Researcher: The target is acyl-coenzyme A thioesterase THEM4 from Geovibrionaceae.

Target sequence: MGIRYYLPHSSGCFICGEENTFGVDARFYVEDGCVKADLCIPARFCGFKGVVHGGIVSALLDECMGWSASVFGTKDTLCFTRNLNVKFRKNTPSETPLTLITSFSGKNRMFYESVGCIKDSEGTVYAEGFGQFIAVPADRMDETMNYLRMDPSLTYHPVFIKIYENWKSGQGG

Starting minibinder: QETPEELLEELEDLLQDLRNALRIYLIIQEDLDSDDDDFDDDDDDDFAQIFIRIFRRQLNDIGNFFRRVFQ

This is the structural model for those sequences.
């Protein structure tokens, strides 16, 4: 329903990295205040026949929730994961169209918190996640930002663009 | 020395956070109401408690916003 704004991916990440030829190749976008990804996870990520490994499900939730914490939580920097909870409701099927959807859920002391789930078009929920994230310190931003990649054919979310532009202006002095 | 527009924007952000967390909760709850989950007869799981804590904090933050406005 809403306009889709993309978030960057990375160079080498096994979830989103463009240079990782064995990765999931997920791409994250913002729609209606949530961070989402359209998934069809290849069978090479199975733990059991036709069932995506729980670790892969967890990594997908982690990365997506981290973006929710950055874009809607901090709004001025990126985040590192501190705590991750995943509940596996049903076996997550490989080779099946799925939707990953997460949202920022508020700040608890120093933690930016996110929630999310992985579901199909029928409304079946395969997994749910909760994460606690901390803001990347200014002295760690260069290493974090230098691994990000963008596709010039896509439109990127204004909050990320502001984060990127502020970081870039600080490098040039 | 916040402007009225800045206060309204802050409130909109708080309400949007609540709406979106509630959206995720309702997606999950609608599936659970279907009764066909082979893995999960556990109705007191950590995730129910996580959502209760989240909603309580979000409502508290909204209340604190209004307490600040009325000072």
């Amino acid at each position: 329903m809403g306009i889709r704004y993309y978030l960057p991916h990375s160079s080498g990440c096994f979830i989103c990295g463009e240079e990782n030829t064995f990765g999931v190749d997920a791409r994250f976008y913002v729609e209606d205040g949530c961070v989402k990804a359209d998934l069809c996870i290849p069978a090479r990520f199975c733990g059991f026949k036709g069932v995506v490994h729980g670790g892969i499900v967890s990594a997908l939730l982690d990365e997506c929730m981290g973006w929710s914490a950055s874009v809607f939580g901090t709004k001025d920097t990126l985040c590192f994961t501190r705590n991750l909870n995943v509940k596996f409701r049903k076996n997550t099927p490989s080779e099946t169209p799925l939707t990953l959807i997460t949202s920022f859920s508020g700040k608890n002391r120093m933690f930016y918190e996110s929630v999310g789930c992985i579901k199909d078009s029928e409304g079946t929920v395969y997994a749910e996640g909760f994460g606690q994230f901390i803001a990347v310190p200014a002295d760690r931003m260069d290493e974090t930002m230098n691994y990000l990649r963008m596709d010039p054919s896509l439109t990127y979310h204004p909050v990320f663009i502001k984060i990127y532009e502020n970081w870039k202006s600080g490098q040039g002095g | 020395q916040e402007t009225p527009e800045e206060l309204l924007e802050e409130l909109e952000d708080l309400l949007q956070d609540l709406r979106n967390a509630l959206r995720i909760y309702l997606i999950i709850q609608e599936d659970l109401d279907s009764d066909d989950d082979d893995f999960d007869d556990d109705d007191d799981d950590d995730f129910a408690q996580i959502f209760i804590r989240i909603f309580r904090r979000q409502l508290n933050d909204i209340g604190n916003f209004f307490r600040r406005v009325f000072q």

Modeller: All structures and binding effects here are computed, so treat them as plausible guesses rather than measurements.

Researcher: Binder Arg57, in helix 2, rests against target Asn108 and hydrogen-bonds to it. Does R57W damage the interface?

Modeller: Yes, predicted binding suffers badly. The mutant cannot be placed reliably on the target, so its contacts are unknown. A bulky indole may be a poor substitute for a flexible polar side chain here. The starting sequence remains the working design.

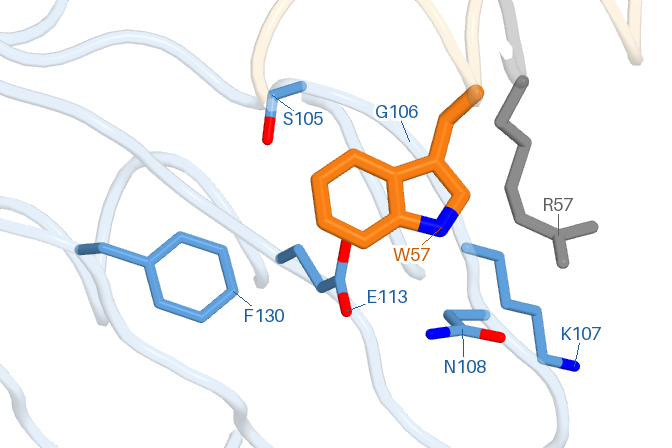
R57W overlaid on the earlier pose near target Asn108 and Glu113, with the old side chain gray, the new one orange and target residues blue. Only one of the repeated predictions is pictured each time, with dashes for its possible hydrogen bonds; a bond that most other predictions lack is treated as absent in the text.

Researcher: Binder Gln16, in helix 1, only grazes target Asp32 and Gly33. Does Q16H strengthen binding?

Modeller: No, modelled binding stays about the same. Histidine settles against target Gly33 and Phe72, while binder Phe39 loses target Asn91. The changes may offset each other, and the swap is dropped.

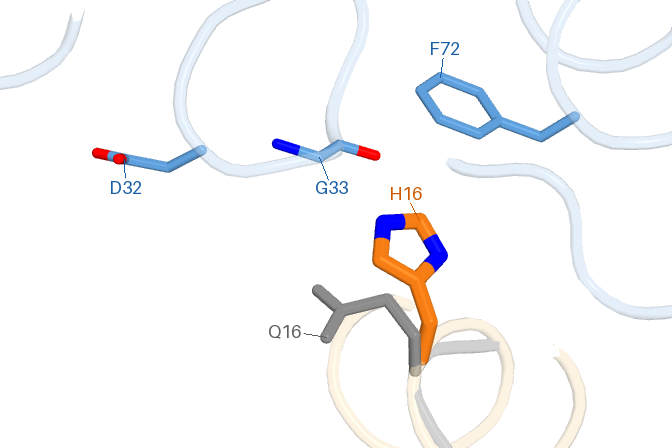
Q16H beside target Asp32, Gly33 and Phe72.

Researcher: Binder Asp17, in helix 1, lies against target Phe104. Claim: D17V binds better than the working design. Agree or disagree?

Modeller: Agree, it is predicted to bind better. Valine touches target Phe104 and Ser105, and binder Ala21 also reaches that serine. Removing a negative charge beside an aromatic ring probably helps. This mutant becomes the working design.

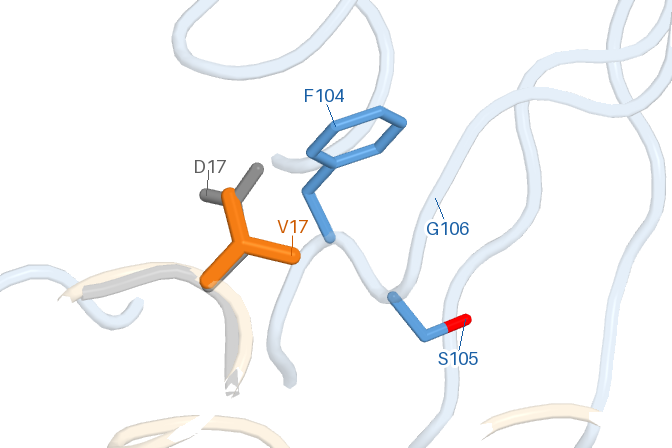
D17V beside target Phe104 and Ser105.

Researcher: Binder Ala21 in helix 1 touches target Ser105, loop residue Asp35 brushes target Lys90, and Phe51 in helix 2 meets target Val115. Describe the predicted consequence of A21T/D35Q/F51Y.

Modeller: Improvement. Thr21 skims target residues 103 to 105 and Val115, while Gln35 and Tyr51 keep their predecessors' contacts. Binder Ile28 gains target Val125. The fit may be snugger, but no single swap can take the credit. All three enter the working design.

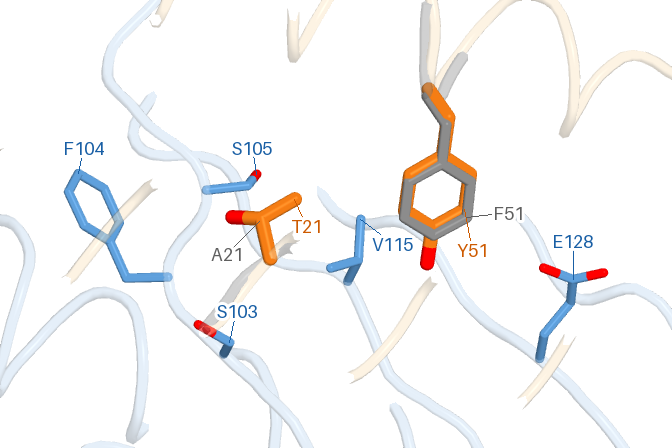
A21T and F51Y near target Phe104, Ser105 and Val115.

Researcher: In binder helix 1, Asp13 forms a salt bridge with target Lys75, Thr21 skims the target's strands, and Ile28 contacts target Cys117, Val125 and Glu128. Does D13R/T21V/I28M harm the interface?

Modeller: Yes, binding is expected to suffer, so these swaps are dropped. Val21 meets target Ser105 and Val115, Met28 adds packing and a backbone hydrogen bond with target Arg89, and binder Asp31 pairs with that arginine. However, Arg13 puts a positive charge beside target Lys75. That repulsion plausibly outweighs the gains, though its effect is not isolated.

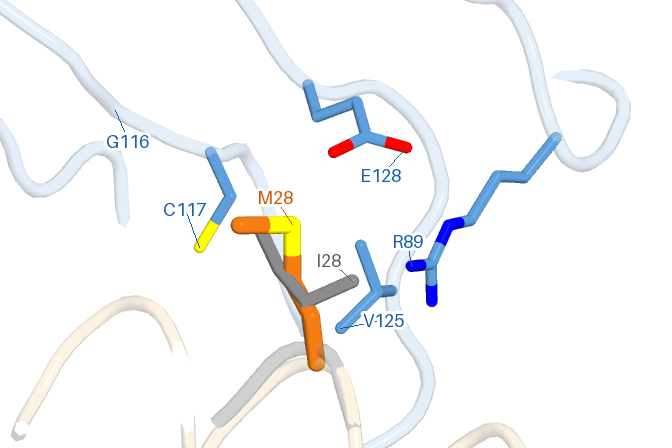
I28M among target Arg89, Cys117, Val125 and Glu128.

Researcher: Asp44, in the binder's loop, has no lasting target contact. Does D44N strengthen binding?

Modeller: No, predicted binding is much the same, and the working design stands. Asparagine hydrogen-bonds to target Arg89, but that may merely replace a bond to water.

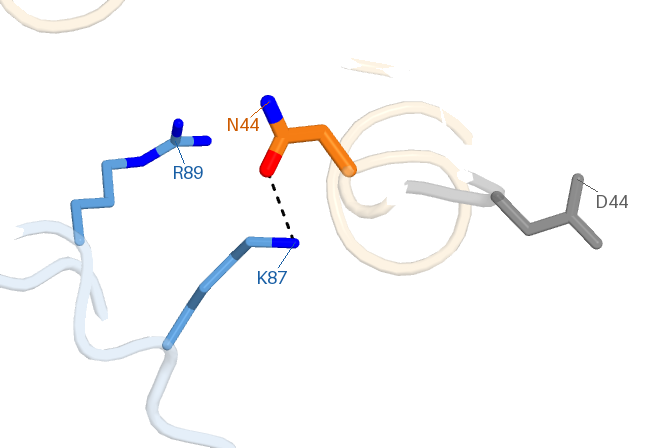
D44N near target Lys87 and Arg89, with the old binder overlaid on the new pose.

Researcher: Binder Gln16 and Asp44 now lack stable partners, while Asn20 in helix 1 bonds to target Gly33's backbone and touches Cys34. Claim: Q16H/N20Q/D44N binds better. Agree or disagree?

Modeller: Disagree; it is predicted to be about equal and is not kept. His16 meets target Gly33 and Phe72, Gln20 and binder Arg23 bond to target Asp32's backbone, and Asn44 stays free. The added contacts don't explain the flat result.

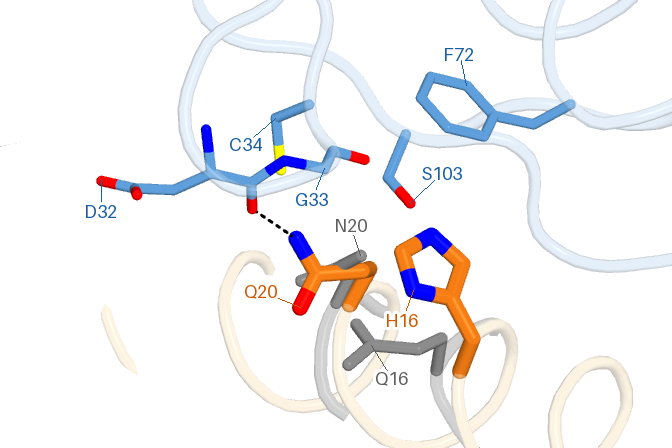
Q16H and N20Q beside target Asp32, Gly33, Cys34 and Phe72.

Researcher: Binder Ile50, in helix 2, leans on target Phe130. What is the predicted effect of I50R?

Modeller: None. Arginine keeps that contact and hydrogen-bonds to target Asn85. Helix 1 gains contacts too, but binder Phe47 loses target Asn85 and Val86, perhaps cancelling the benefit. Isoleucine stays.

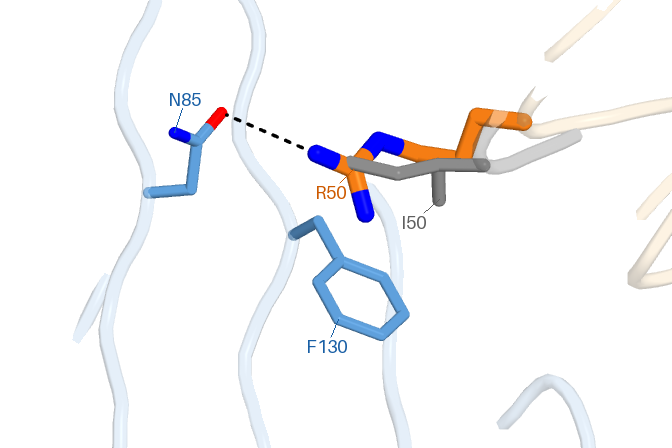
I50R beside target Asn85 and Phe130.

Researcher: Binder Asp31, late in helix 1, touches target Thr124 and Val125 and bonds to the latter's backbone. Would D31S damage the interface?

Modeller: No, modelled binding holds. Serine preserves those contacts, so the charge seems dispensable, although binder Ile27 loses target Ile101. The working design is unchanged.

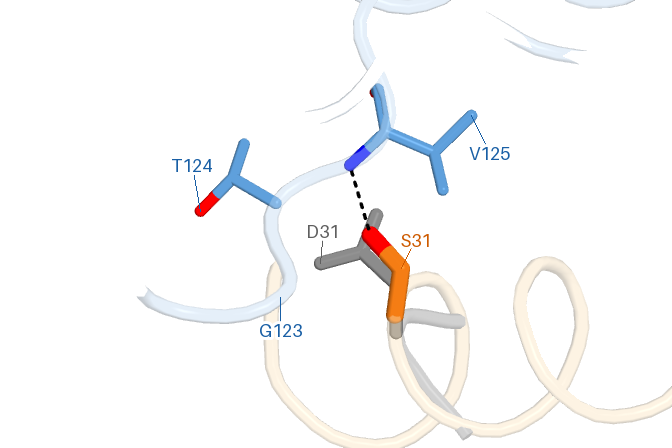
D31S beside target Thr124 and Val125.

Researcher: Binder Val17 contacts target Phe104 and Ser105, Asp31 holds target Thr124 and Val125, and neighbouring Leu32 meets target Arg89. Does V17N/D31S/L32I strengthen binding?

Modeller: No, computed binding stays about level, and none is kept. Ser31 and Ile32 retain their partners, while Asn17 keeps only target Phe104. This hints that losing the charge at binder position 17 matters more than gaining valine's packing.

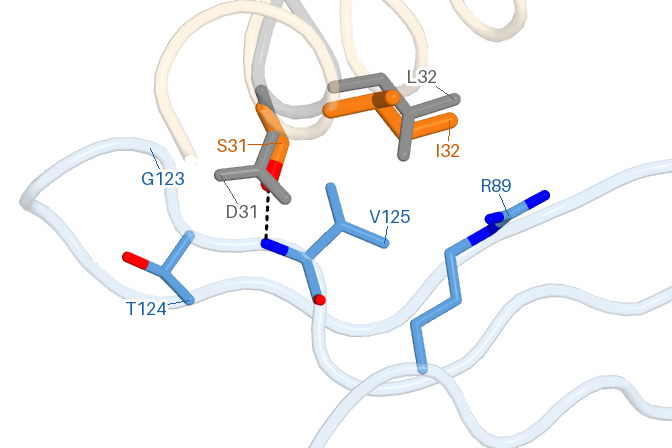
D31S and L32I near target Arg89, Thr124 and Val125.

Researcher: Binder loop residue Asp40 has no persistent partner in the working design. Claim: D40L binds better. Agree or disagree?

Modeller: Disagree; the prediction is about equal. Leucine finds no partner either, so it presumably buries no target surface. Aspartate stays.

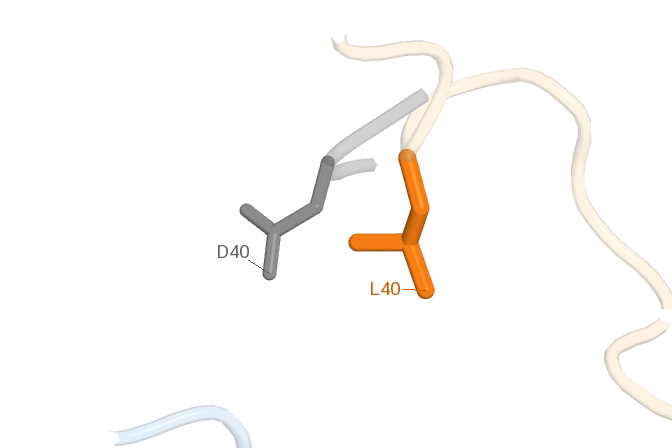
D40L with the old binder overlaid on the new pose and no target residue close enough to draw.

Researcher: Binder Leu26 in helix 1 has no regular contact, Gln35 brushes target Lys90, and Gln58 in helix 2 bonds to target Ser105's backbone. A verdict on the predicted effect of L26N/Q35D/Q58I?

Modeller: None. Asn26 and Asp35 sit free, and Ile58 only grazes target Ser105. Neither glutamine appears essential, though combined swaps can mask each other. The working design stands.

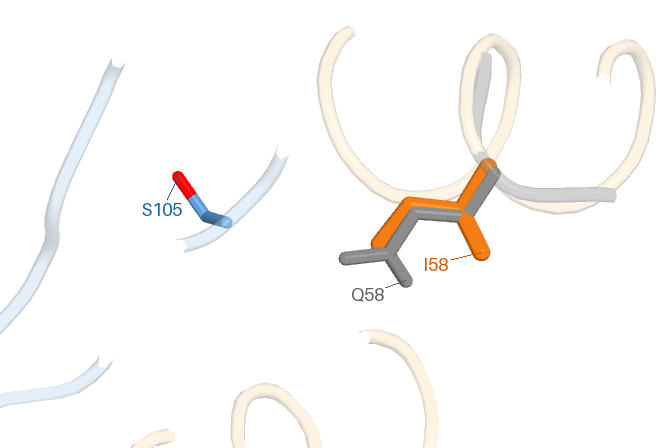
Q58I beside target Ser105.

Researcher: Binder loop residue Asp45 forms salt bridges with target Lys87 and Arg89. Does D45W damage the interface?

Modeller: No, binding is expected to hold. Tryptophan makes no lasting contact, but binder Asp44 now pairs with target Arg89, so the acidic loop may compensate. The swap is not adopted.

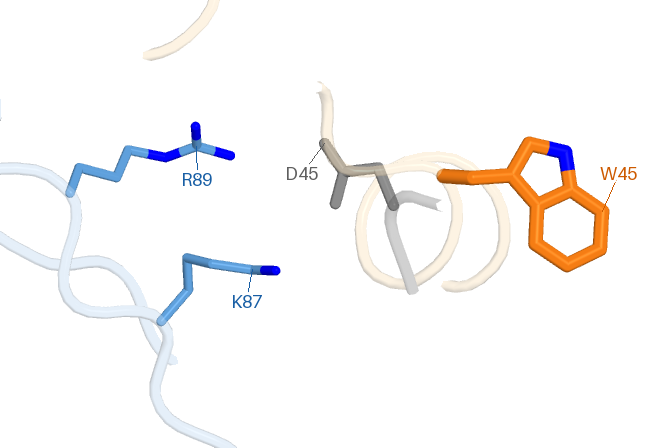
D45W near target Lys87 and Arg89.

Researcher: Binder Asn20 and Asp31 bond to the target backbone at Gly33 and Val125 respectively, while Asp40 is free. Does N20S/D31M/D40Y strengthen binding?

Modeller: No, predicted binding hardly moves, so the mutant is set aside. Ser20 bonds to target Ser103, Met31 keeps its packing without the hydrogen bond, and Tyr40 lies against target Arg89 and Lys90. Gains and losses may balance.

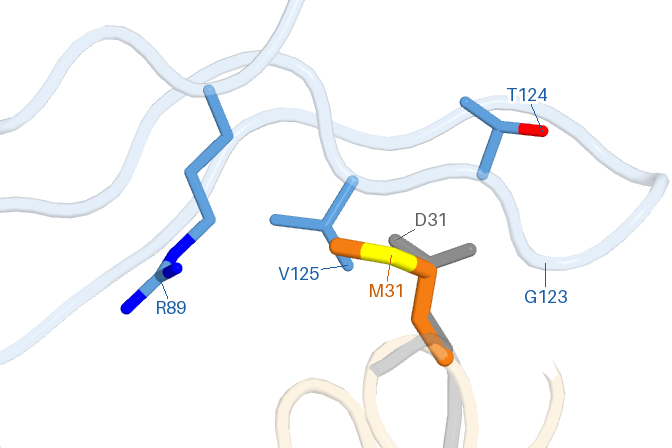
D31M near target Arg89, Thr124 and Val125.

Researcher: Binder Arg23, in helix 1, sits near another positive charge, target Lys36. Claim: R23S binds better. Agree or disagree?

Modeller: Disagree; modelled binding is about equal. Serine removes the repulsion but finds no partner, and binder Ile27 loses target Ile101. Water may already screen the two charges. Arginine stays.

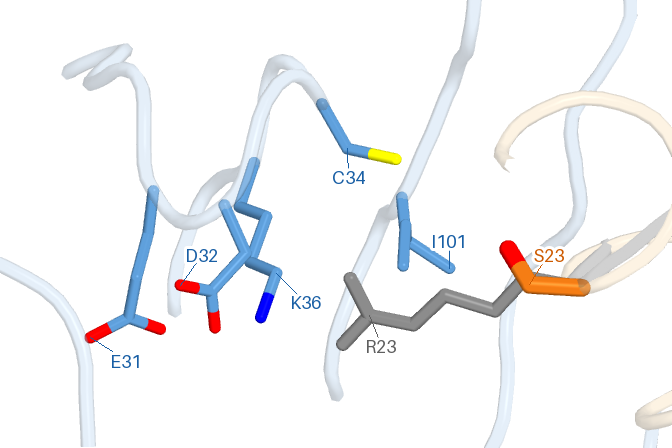
R23S near target Lys36 and Ile101.

Researcher: Binder Asn20 and Asp31 bond to target Gly33 and Val125, and Asp45 pairs with target Lys87 and Arg89. Sum up the predicted effect of N20Q/D31S/D45Q.

Modeller: None. Gln20 bonds to the target backbone at Asp32, and Ser31 does so at Gly123 and Val125, while Gln45 loses both salt bridges. It looks like an even trade, and nothing carries forward.

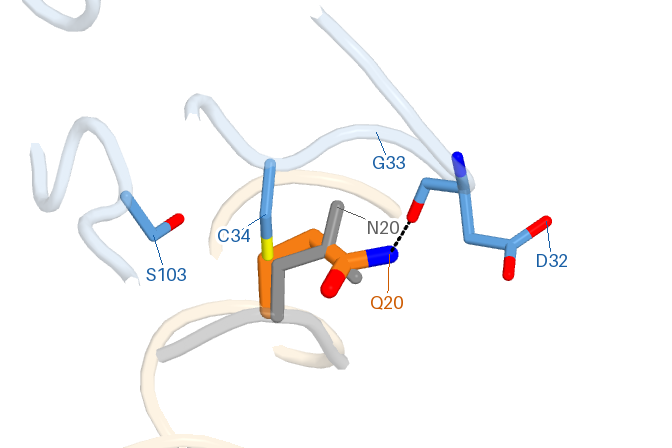
N20Q beside target Asp32, Gly33 and Cys34.

Researcher: Binder Asn20 touches target Cys34 as well as bonding to Gly33's backbone. Does N20K hurt the interface?

Modeller: No, computed binding holds. Lysine keeps both interactions and also rests against target Gly33. The site seems to accept various hydrogen-bond donors without preferring one, and asparagine stays.

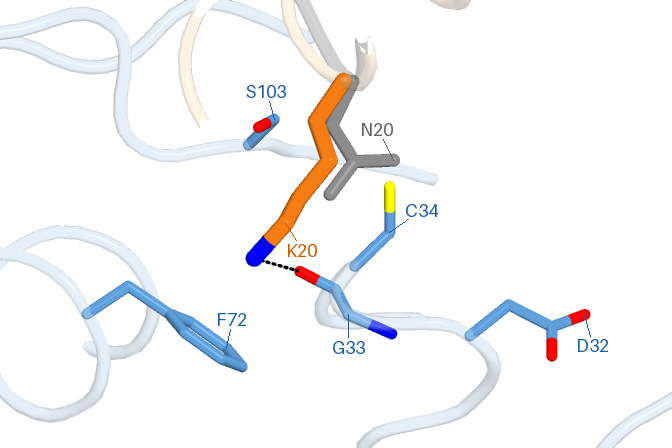
N20K beside target Gly33 and Cys34.

Researcher: Binder Asp31 holds target Thr124 and Val125, Gln35 skims target Lys90, and Asp40 is unengaged. Does D31S/Q35A/D40G strengthen binding?

Modeller: No, predicted binding stays about the same, so these are dropped. Ser31 keeps the bond to target Val125, Ala35 and Gly40 add nothing, and binder Asp36 and Asp38 engage target Lys90. The loop may have several similarly favorable arrangements.

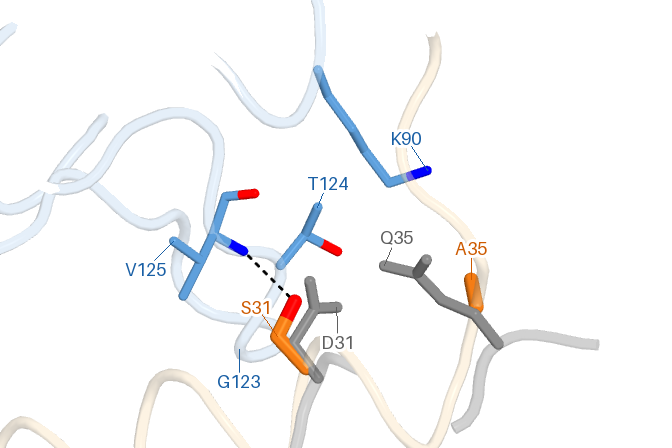
D31S and Q35A near target Lys90 and Val125.

Researcher: Which design comes out best overall?

Modeller: The working design carrying D17V/A21T/D35Q/F51Y. It is predicted to bind better than the start, with a confidently modelled interface.

Final sequence: QETPEELLEELEDLLQVLRNTLRIYLIIQEDLDSQDDDFDDDDDDDFAQIYIRIFRRQLNDIGNFFRRVFQ

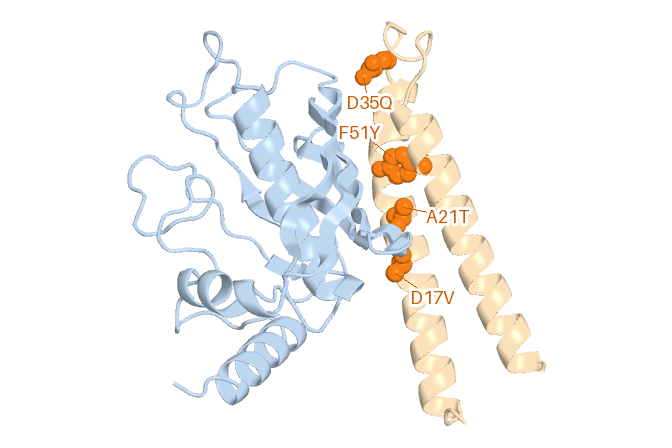
The final complex, with the target pale blue, the binder pale orange and side chains that differ from the start as orange spheres.

Researcher: What does this target want from a binder?

Modeller: The predictions favor two helices laying hydrophobic side chains across the target's strands. Binder Ile24, Ile27 and Ile28 cover a patch including target Ile101, Val115, Cys117 and Val125, while binder Phe47, Ile50 and Ile54 gather around target Phe130. Most of that rests on modelled contacts rather than swaps.

They also favor an uncharged residue at binder position 17, beside target Phe104. Binder Thr21 and Tyr51 belong to a favorable combination, with their separate roles unresolved. Binder positions 20 and 31 offer hydrogen bonds but tolerate varied side chains, and extra contacts from the acidic loop bring no clear predicted gain.

Keep arginine at binder position 57, near target Asn108, and avoid tryptophan there. Less certainly, keep binder position 13 acidic and avoid a positive charge facing target Lys75.